The target is a DUF3127 domain-containing protein from Pseudomonadota.

Target sequence: MAVLEGNVAFVNLDEHEVYQGQSTGKYSLVLSLESADADKLAEQGVKLREYEGTKQRKFASKYDVPLFDAEGMDFNGRLTRGSKVRIAYQEGQEHPVHGVSTYLNKVKVLELAEAADGGGDF

Starting nanobody, numbered sequentially: QVQLQESGGGLVQAGGSLRLSCKASGIEFIDALPTWYRQAPGKERELVALINRGGGTFTVDSVKGRFTISRDNVQNTVYLEMNNLKPEDTAVYYCNAWSGSERRQYWGQGTQVTVSS

Computed backbone of the complex, before any changes:
Amino acid sequence: MAVLEGNVAFVNLDEHEVYQGQSTGKYSLVLSLESADADKLAEQGVKLREYEGTKQRKFASKYDVPLFDAEGMDFNGRLTRGSKVRIAYQEGQEHPVHGVSTYLNKVKVLELAEAADGGGDF
Amino acid sequence: QVQLQESGGGLVQAGGSLRLSCKASGIEFIDALPTWYRQAPGKERELVALINRGGGTFTVDSVKGRFTISRDNVQNTVYLEMNNLKPEDTAVYYCNAWSGSERRQYWGQGTQVTVSS
């Protein structure tokens, strides 16, 4: 399975993800998934986490990830939590502890959610 | 100025082979996530294959094992080798590249592939 839809739980596609104050060197997108899609990933050896009753998976890339709008045109906004997306991704080698890796190639923004933070200033 | 030029399309009998090329100017494919898409009559444009900066490739399940994407960084050209072609592969094939600095994609004009039964 190389194409998947889900809702954005966390997004670090403009800059690398930061963990404990340090860049991970990777862009990332965490999706909340419908049960059917989560089950398909699990059957392929991809490990999922549950958060507040939903199954989630992180997709990551060392490289910039192109984003497109629902019509396939360039996406010029900021992808927000809650947005519905379709992604193209690749499965990698299975790690003994972490399972099958999931690498993010492209993101199509199907429905952009209204940002709860409103893009507030400092 | 970015330009993408596809070539290599045509009419072929089922079971035959074609090699598509996409030559770029104004953008370097190694940095641009070159991607082949196709659009059959009455259908949405669909992703077919891509090659990432590290040389990792992706092909959709419907063409896996039959189509191979490759990149020549010296000639700044991306290829799609298409083998064992089927009538359902009939489509216009498009080359796509993406500029991270501009946050913008670029398209070629497309090349027609027609597979007769």

All structures and binding outcomes here are computed predictions, untested by experiment.

Problem: If the starting design acquires T57L + Q105N, which way does predicted binding move?

Solution: Sharply upward, and both changes are kept. An uncertain placement becomes a well-defined one. In the binder's CDR3, Asn105 rests against target Phe68 and hydrogen-bonds to target Asp74 through backbone and side chain. Binder Leu57, in CDR2, makes no lasting contact, so the short amide is the likelier contributor.

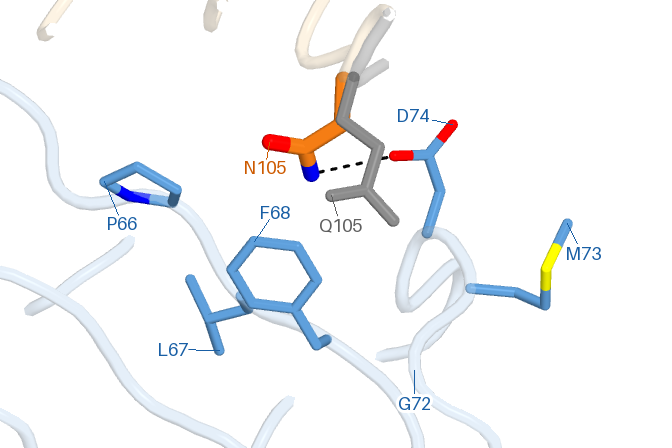
Q105N near target Phe68 and Asp74, with the old side chain gray, the new one orange and target residues blue. Throughout, dashed lines are the polar contacts of just the one model drawn; the text follows the consensus of the predictions, so the two can differ.

Problem: Should L50F + G54I + F58H be considered a predicted gain in binding?

Solution: No, it is a large loss. In CDR2, Phe50 adds target Lys106 to leucine's contacts, His58 adds a hydrogen bond to target Gln90, and position 54 still only grazes target Tyr63. However, binder Leu33 loses its contact with Lys106, Tyr37 its hydrogen bond there, and Arg53 its salt bridge to target Asp64. The larger ring at 50 may crowd the lysine.

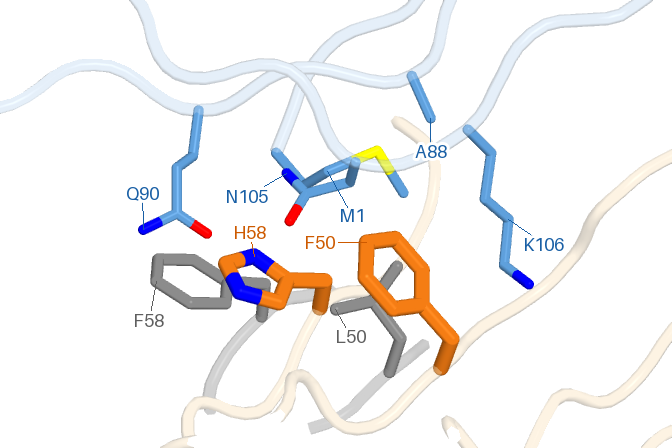
L50F and F58H near target Met1, Gln90, Asn105 and Lys106.

Problem: How should F58T + R104K rank against the best design so far in predicted binding?

Solution: About level, so neither change is kept. Binder Thr58 touches target Met1 and Gln90 as phenylalanine does and adds a hydrogen bond to the Met1 backbone, suggesting that a ring is dispensable here. Position 104, in CDR3, stays positive and only brushes target Asp74.

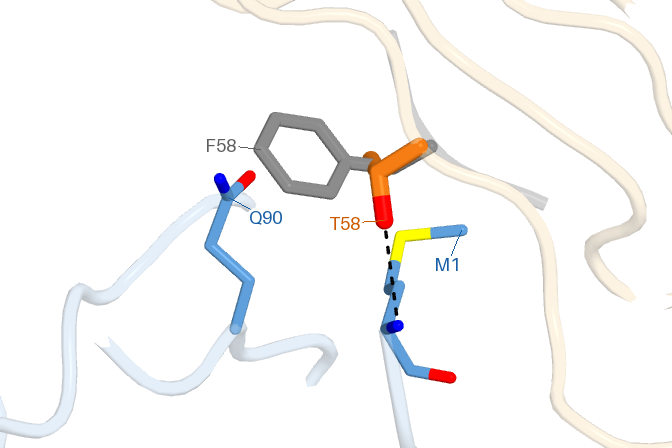
F58T beside target Met1 and Gln90.

Problem: With R53H + F58R + G100P, which way is binding expected to move?

Solution: Downward. Binder Arg53, in CDR2, forms a salt bridge and a backbone hydrogen bond with target Asp64. Histidine, shorter and mostly uncharged, keeps only the contact with target Tyr63. Binder Trp98 also loses its bond to Asp64. These losses probably outweigh Arg58's new bond to target Gln90, while position 100 stays marginal.

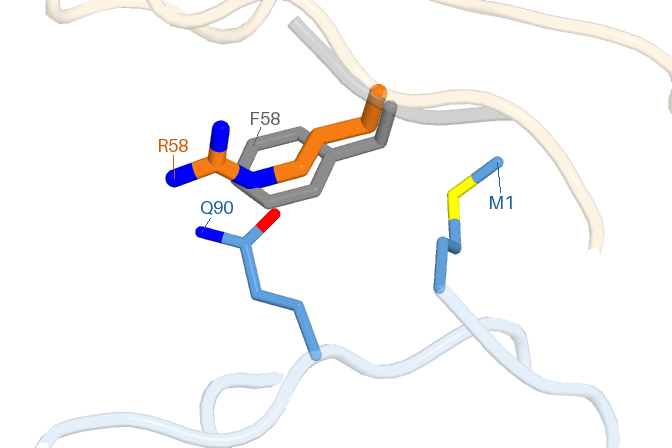
F58R beside target Met1 and Gln90.

Problem: Does F58T + W98Y + E102P count as a predicted gain?

Solution: Yes, and all three changes carry forward. In CDR3, Tyr98 keeps tryptophan's hydrogen bond to target Asp64 and contact with Pro66, and now also lies against Asp64. Binder Arg103 bonds to the target's Val65 backbone, and Thr58 to that of Met1. Pro102 makes no lasting contact but removes a negative charge. Since F58T appeared in a neutral variant, the CDR3 changes may matter more.

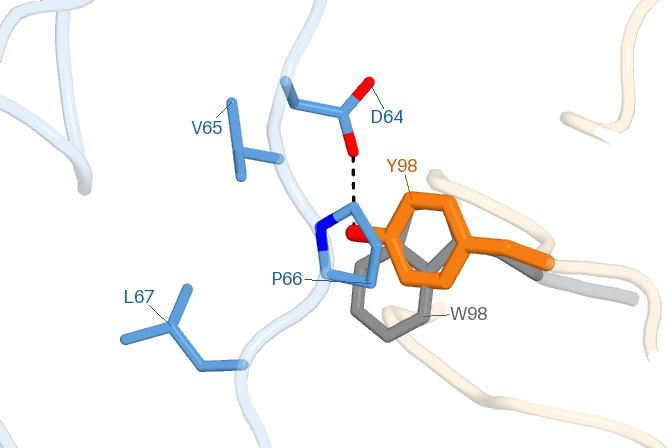
W98Y near target Asp64, Val65 and Pro66.

Problem: Where does G56P + L57T rank in predicted binding?

Solution: Below the best design so far. Neither CDR2 position holds the target before or after. Yet binder Leu33 slips from target Lys106 and Thr58 from target Gln90, although Asn52 gains a bond to target Asn105. Replacing flexible glycine with rigid proline may reshape the loop.

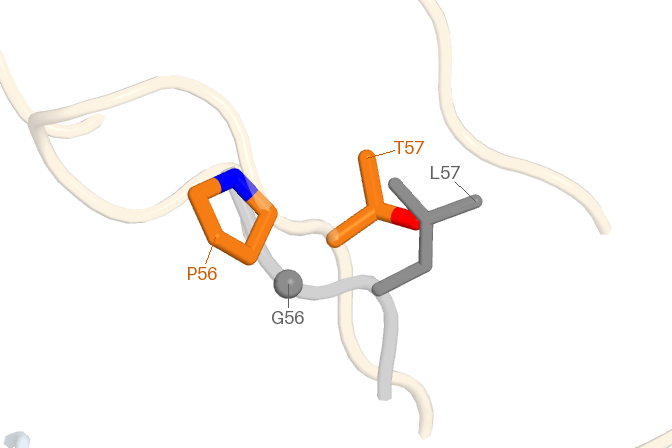
G56P and L57T, with no target residue close enough to draw.

Problem: If the best design so far acquires L50M + T58F, where does modelled binding go?

Solution: Down. Binder Met50 reaches target Lys106 and Phe58 reaches target Asn105, but threonine's bond to the Met1 backbone disappears. Despite new backbone bonds elsewhere, binder Leu33 loses Lys106, and Asn52 and Arg53 lose hydrogen bonds to target Gln90 and Asp64. Extra contacts apparently cannot make up for disturbing the existing ones.

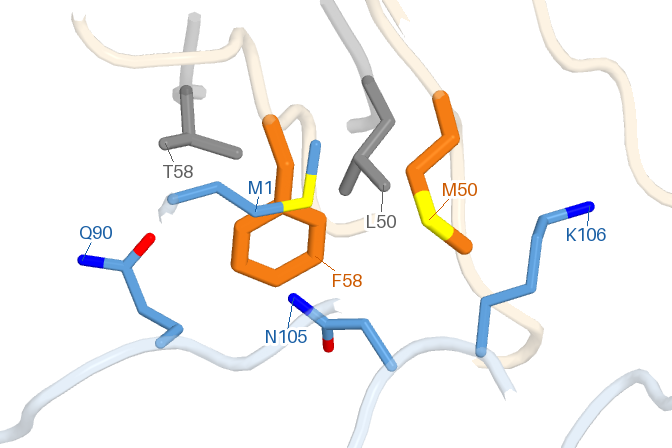
L50M and T58F near target Met1, Gln90, Asn105 and Lys106.

Problem: Should N96L + R104K be expected to gain binding?

Solution: No, it loses heavily. Binder Asn96, at the base of CDR3, hydrogen-bonds to target Lys106. Leucine cannot, and touches target Phe68 instead. Binder Tyr37's bond and Leu33's contact with the lysine also go, though Lys104 gains a salt bridge to target Asp74. With R104K tolerated earlier, depriving Lys106 of polar partners is the likelier cause.

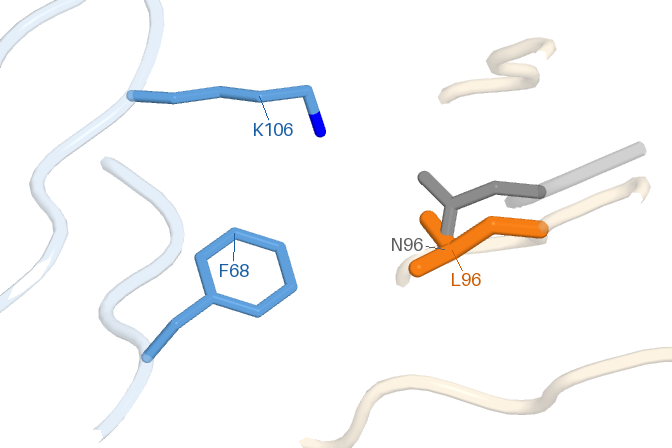
N96L near target Phe68 and Lys106.

Problem: How does L33V + G54N + N105W compare with the best design so far in predicted binding?

Solution: It ranks far below, with no reliable placement. Binder Leu33, in CDR1, normally touches target Pro66 and Lys106, and valine may be too short for that. Tryptophan replaces the small amide that bonds to target Asp74, while position 54 is peripheral. The effects cannot be separated.

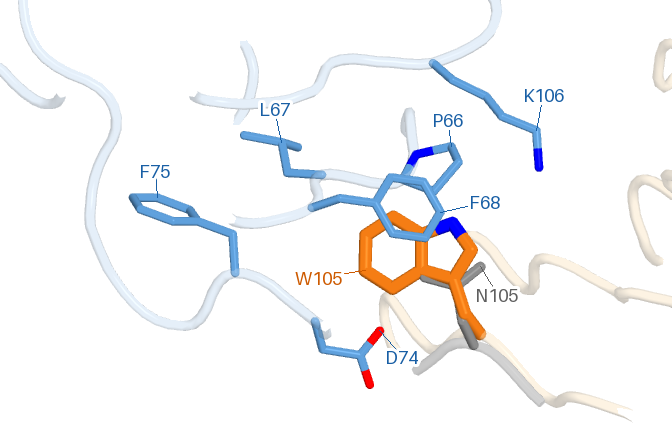
N105W laid onto the earlier design's pose, near target Phe68 and Asp74.

Problem: Which way would L33R + R53T + G54A move predicted binding?

Solution: Steeply down, leaving the binder's position uncertain. Arginine at 33 would bring a positive charge beside target Lys106, and threonine at 53 cannot form the salt bridge to target Asp64. Either could be more damaging than the small change at 54.

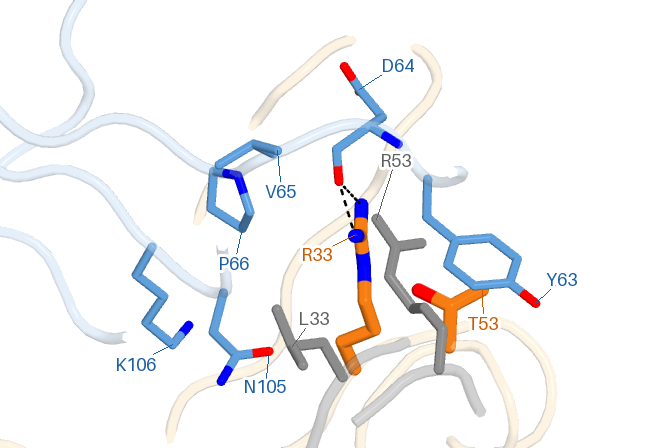
L33R and R53T near target Tyr63, Asp64, Pro66 and Lys106.

Problem: Is P34T + L57E a gain in modelled binding?

Solution: Yes, and both changes are kept. Neither position, in CDR1 and CDR2 respectively, makes lasting target contact before or after. Binder Arg103 trades its bond to the target's Val65 backbone for one to the Asp14 backbone, and settles against Asp64. The benefit seems indirect, and the contacts do not reveal which change brings it.

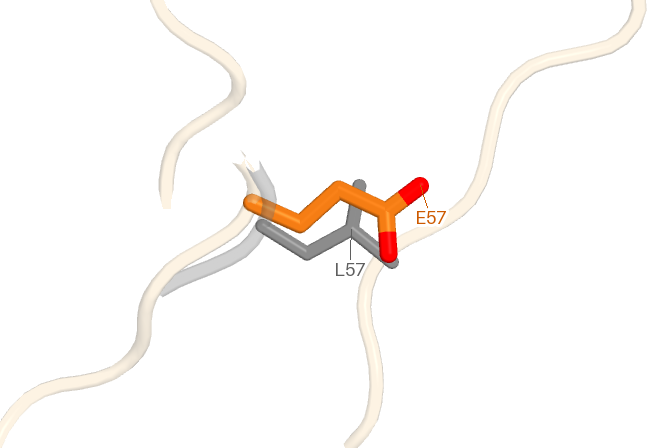
L57E, with no target residue close enough to draw.

Problem: How should N52D + N105Q rank in predicted binding?

Solution: Far below the best design so far. In CDR2, Asp52 loses asparagine's hydrogen bond to target Gln90. Binder Gln105 keeps target Phe68 and the backbone pairing with Asp74, but swaps the side-chain bond to Asp74 for one to the Gly72 backbone. Framework Glu44 also loses its salt bridge to target Lys108. Amide length and charge both appear to matter.

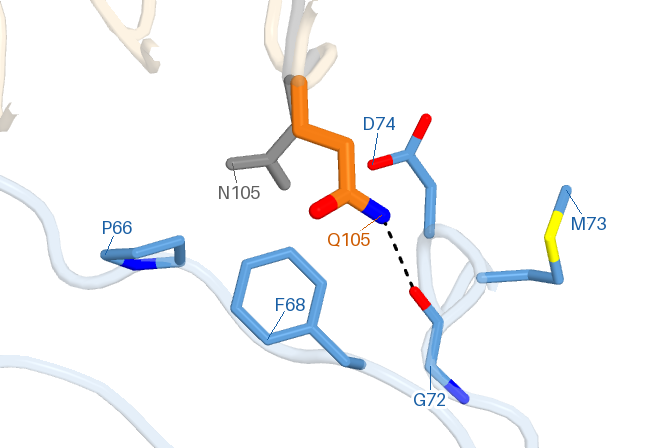
N105Q near target Phe68, Gly72 and Asp74.

Problem: With L33N + T58D, where is binding expected to go?

Solution: Far down, and the complex can no longer be modelled with confidence. Polar asparagine is probably a poor substitute for binder Leu33 against target Pro66 and Lys106. Aspartate puts a negative charge where binder Thr58 meets target Met1 and Gln90.

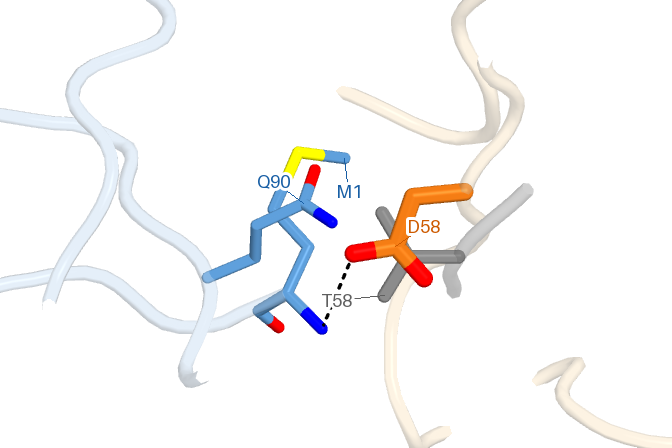
T58D beside target Met1 and Gln90.

Problem: Should L33R + Y98W + R104E be called a predicted gain?

Solution: No, it is a large loss without a dependable binding position. Tryptophan at 98 was compatible with earlier designs, which points to the charges. Binder Arg33 could repel target Lys106, and Glu104, replacing an arginine that skims target Asp74, could repel that aspartate.

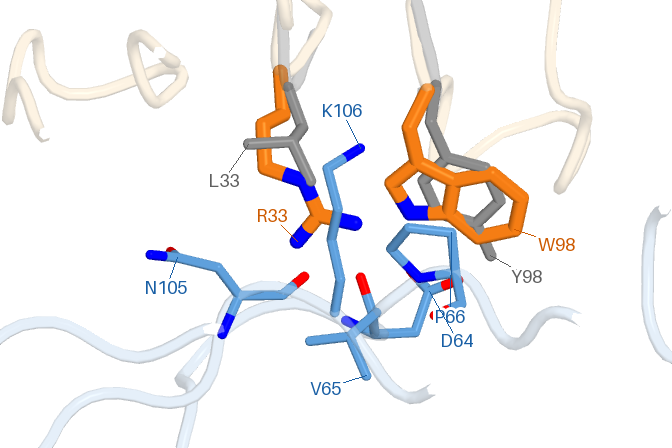
L33R and Y98W laid onto the earlier design's pose, near target Asp64, Pro66 and Lys106.

Problem: Where does L33G + G100S stand in predicted binding?

Solution: Far below the best design so far, with no trustworthy placement. Glycine removes the binder side chain that touches target Pro66 and Lys106. Binder Gly100 only grazes target Asp64, so losing leucine is the more plausible cause, though serine could also restrict CDR3.

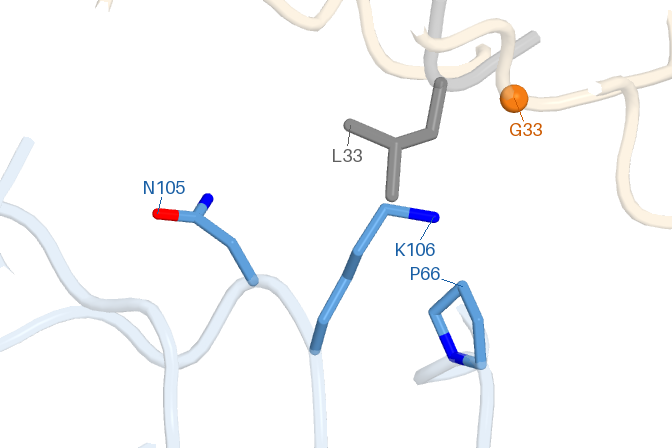
L33G near target Pro66 and Lys106.

Problem: If the best design so far acquires Y98I + N105R, how does modelled binding respond?

Solution: It falls sharply, and the placement becomes uncertain. Isoleucine lacks both the hydroxyl and the ring that binder Tyr98 offers target Asp64, Val65 and Pro66. Arginine might seem suited to target Asp74, but may be too long for asparagine's place beside target Phe68.

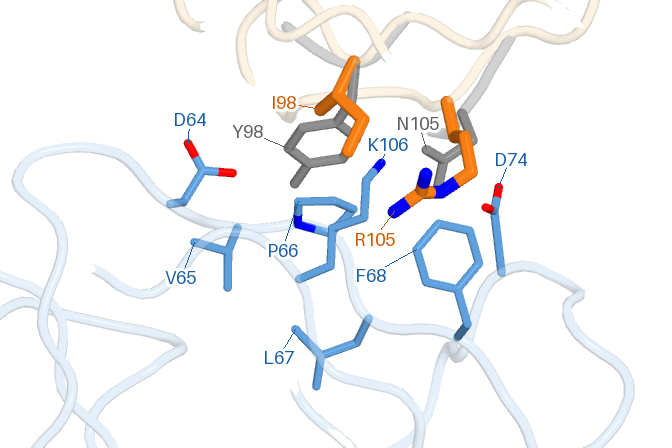
Y98I and N105R laid onto the earlier design's pose, near target Asp64, Pro66, Phe68 and Asp74.

Problem: Is T35F + G56P + Y98H expected to gain binding?

Solution: No, it loses greatly and has no well-defined placement. Binder Thr35, in CDR1, hydrogen-bonds to target Lys106, which a bulky phenylalanine side chain cannot do. Histidine may not reach target Asp64 as Tyr98 does, and proline again stiffens CDR2 at a glycine that now brushes target Gln90.

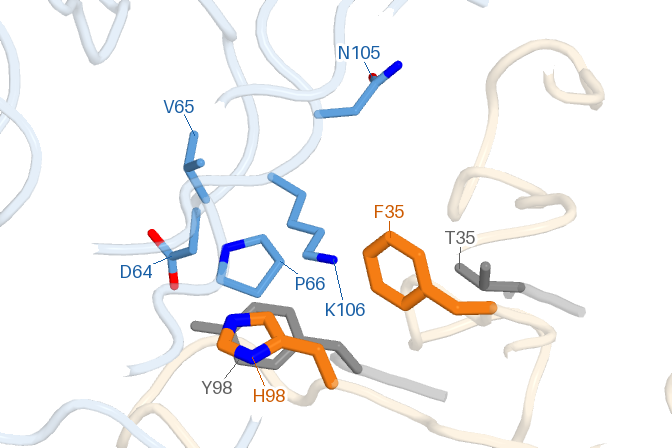
T35F and Y98H near target Asp64, Pro66 and Lys106.

The best design overall carries P34T + T57E + F58T + W98Y + E102P + Q105N and is predicted to bind far better than the start.

Its sequence: QVQLQESGGGLVQAGGSLRLSCKASGIEFIDALTTWYRQAPGKERELVALINRGGGETTVDSVKGRFTISRDNVQNTVYLEMNNLKPEDTAVYYCNAYSGSPRRNYWGQGTQVTVSS

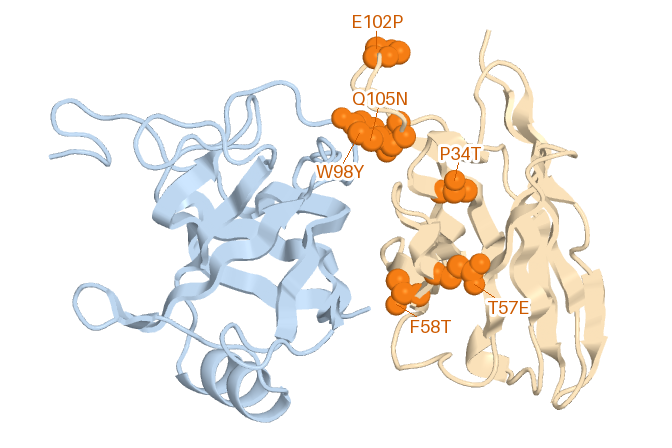
The final complex, with the target pale blue, the binder pale orange and side chains that differ from the start as orange spheres.

The predictions favor a binder that surrounds target Lys106 with hydrogen-bond partners (Thr35, Tyr37, Asn96) and aliphatic side chains (Leu33, Leu47). Every variant replacing Leu33 fares far worse, though always alongside other changes. Around target Asp14 and Asp64, they favor arginines at binder 53 and 103, plus a hydrogen-bonding ring, Tyr98, that also covers target Pro66.

Toward the edges, short neutral polar residues suit the modelled interface: binder Asn105 at target Phe68 and Asp74, and Asn52 and Thr58 at target Gln90 and Met1. Binder Leu50 rests against Met1 and target Asn105, and Glu44 pairs with target Lys108. The predictions argue against bulk or positive charge near Lys106, longer side chains at binder 105, acids at 52 or 58, and proline at 56, although these changes were only tried in combinations.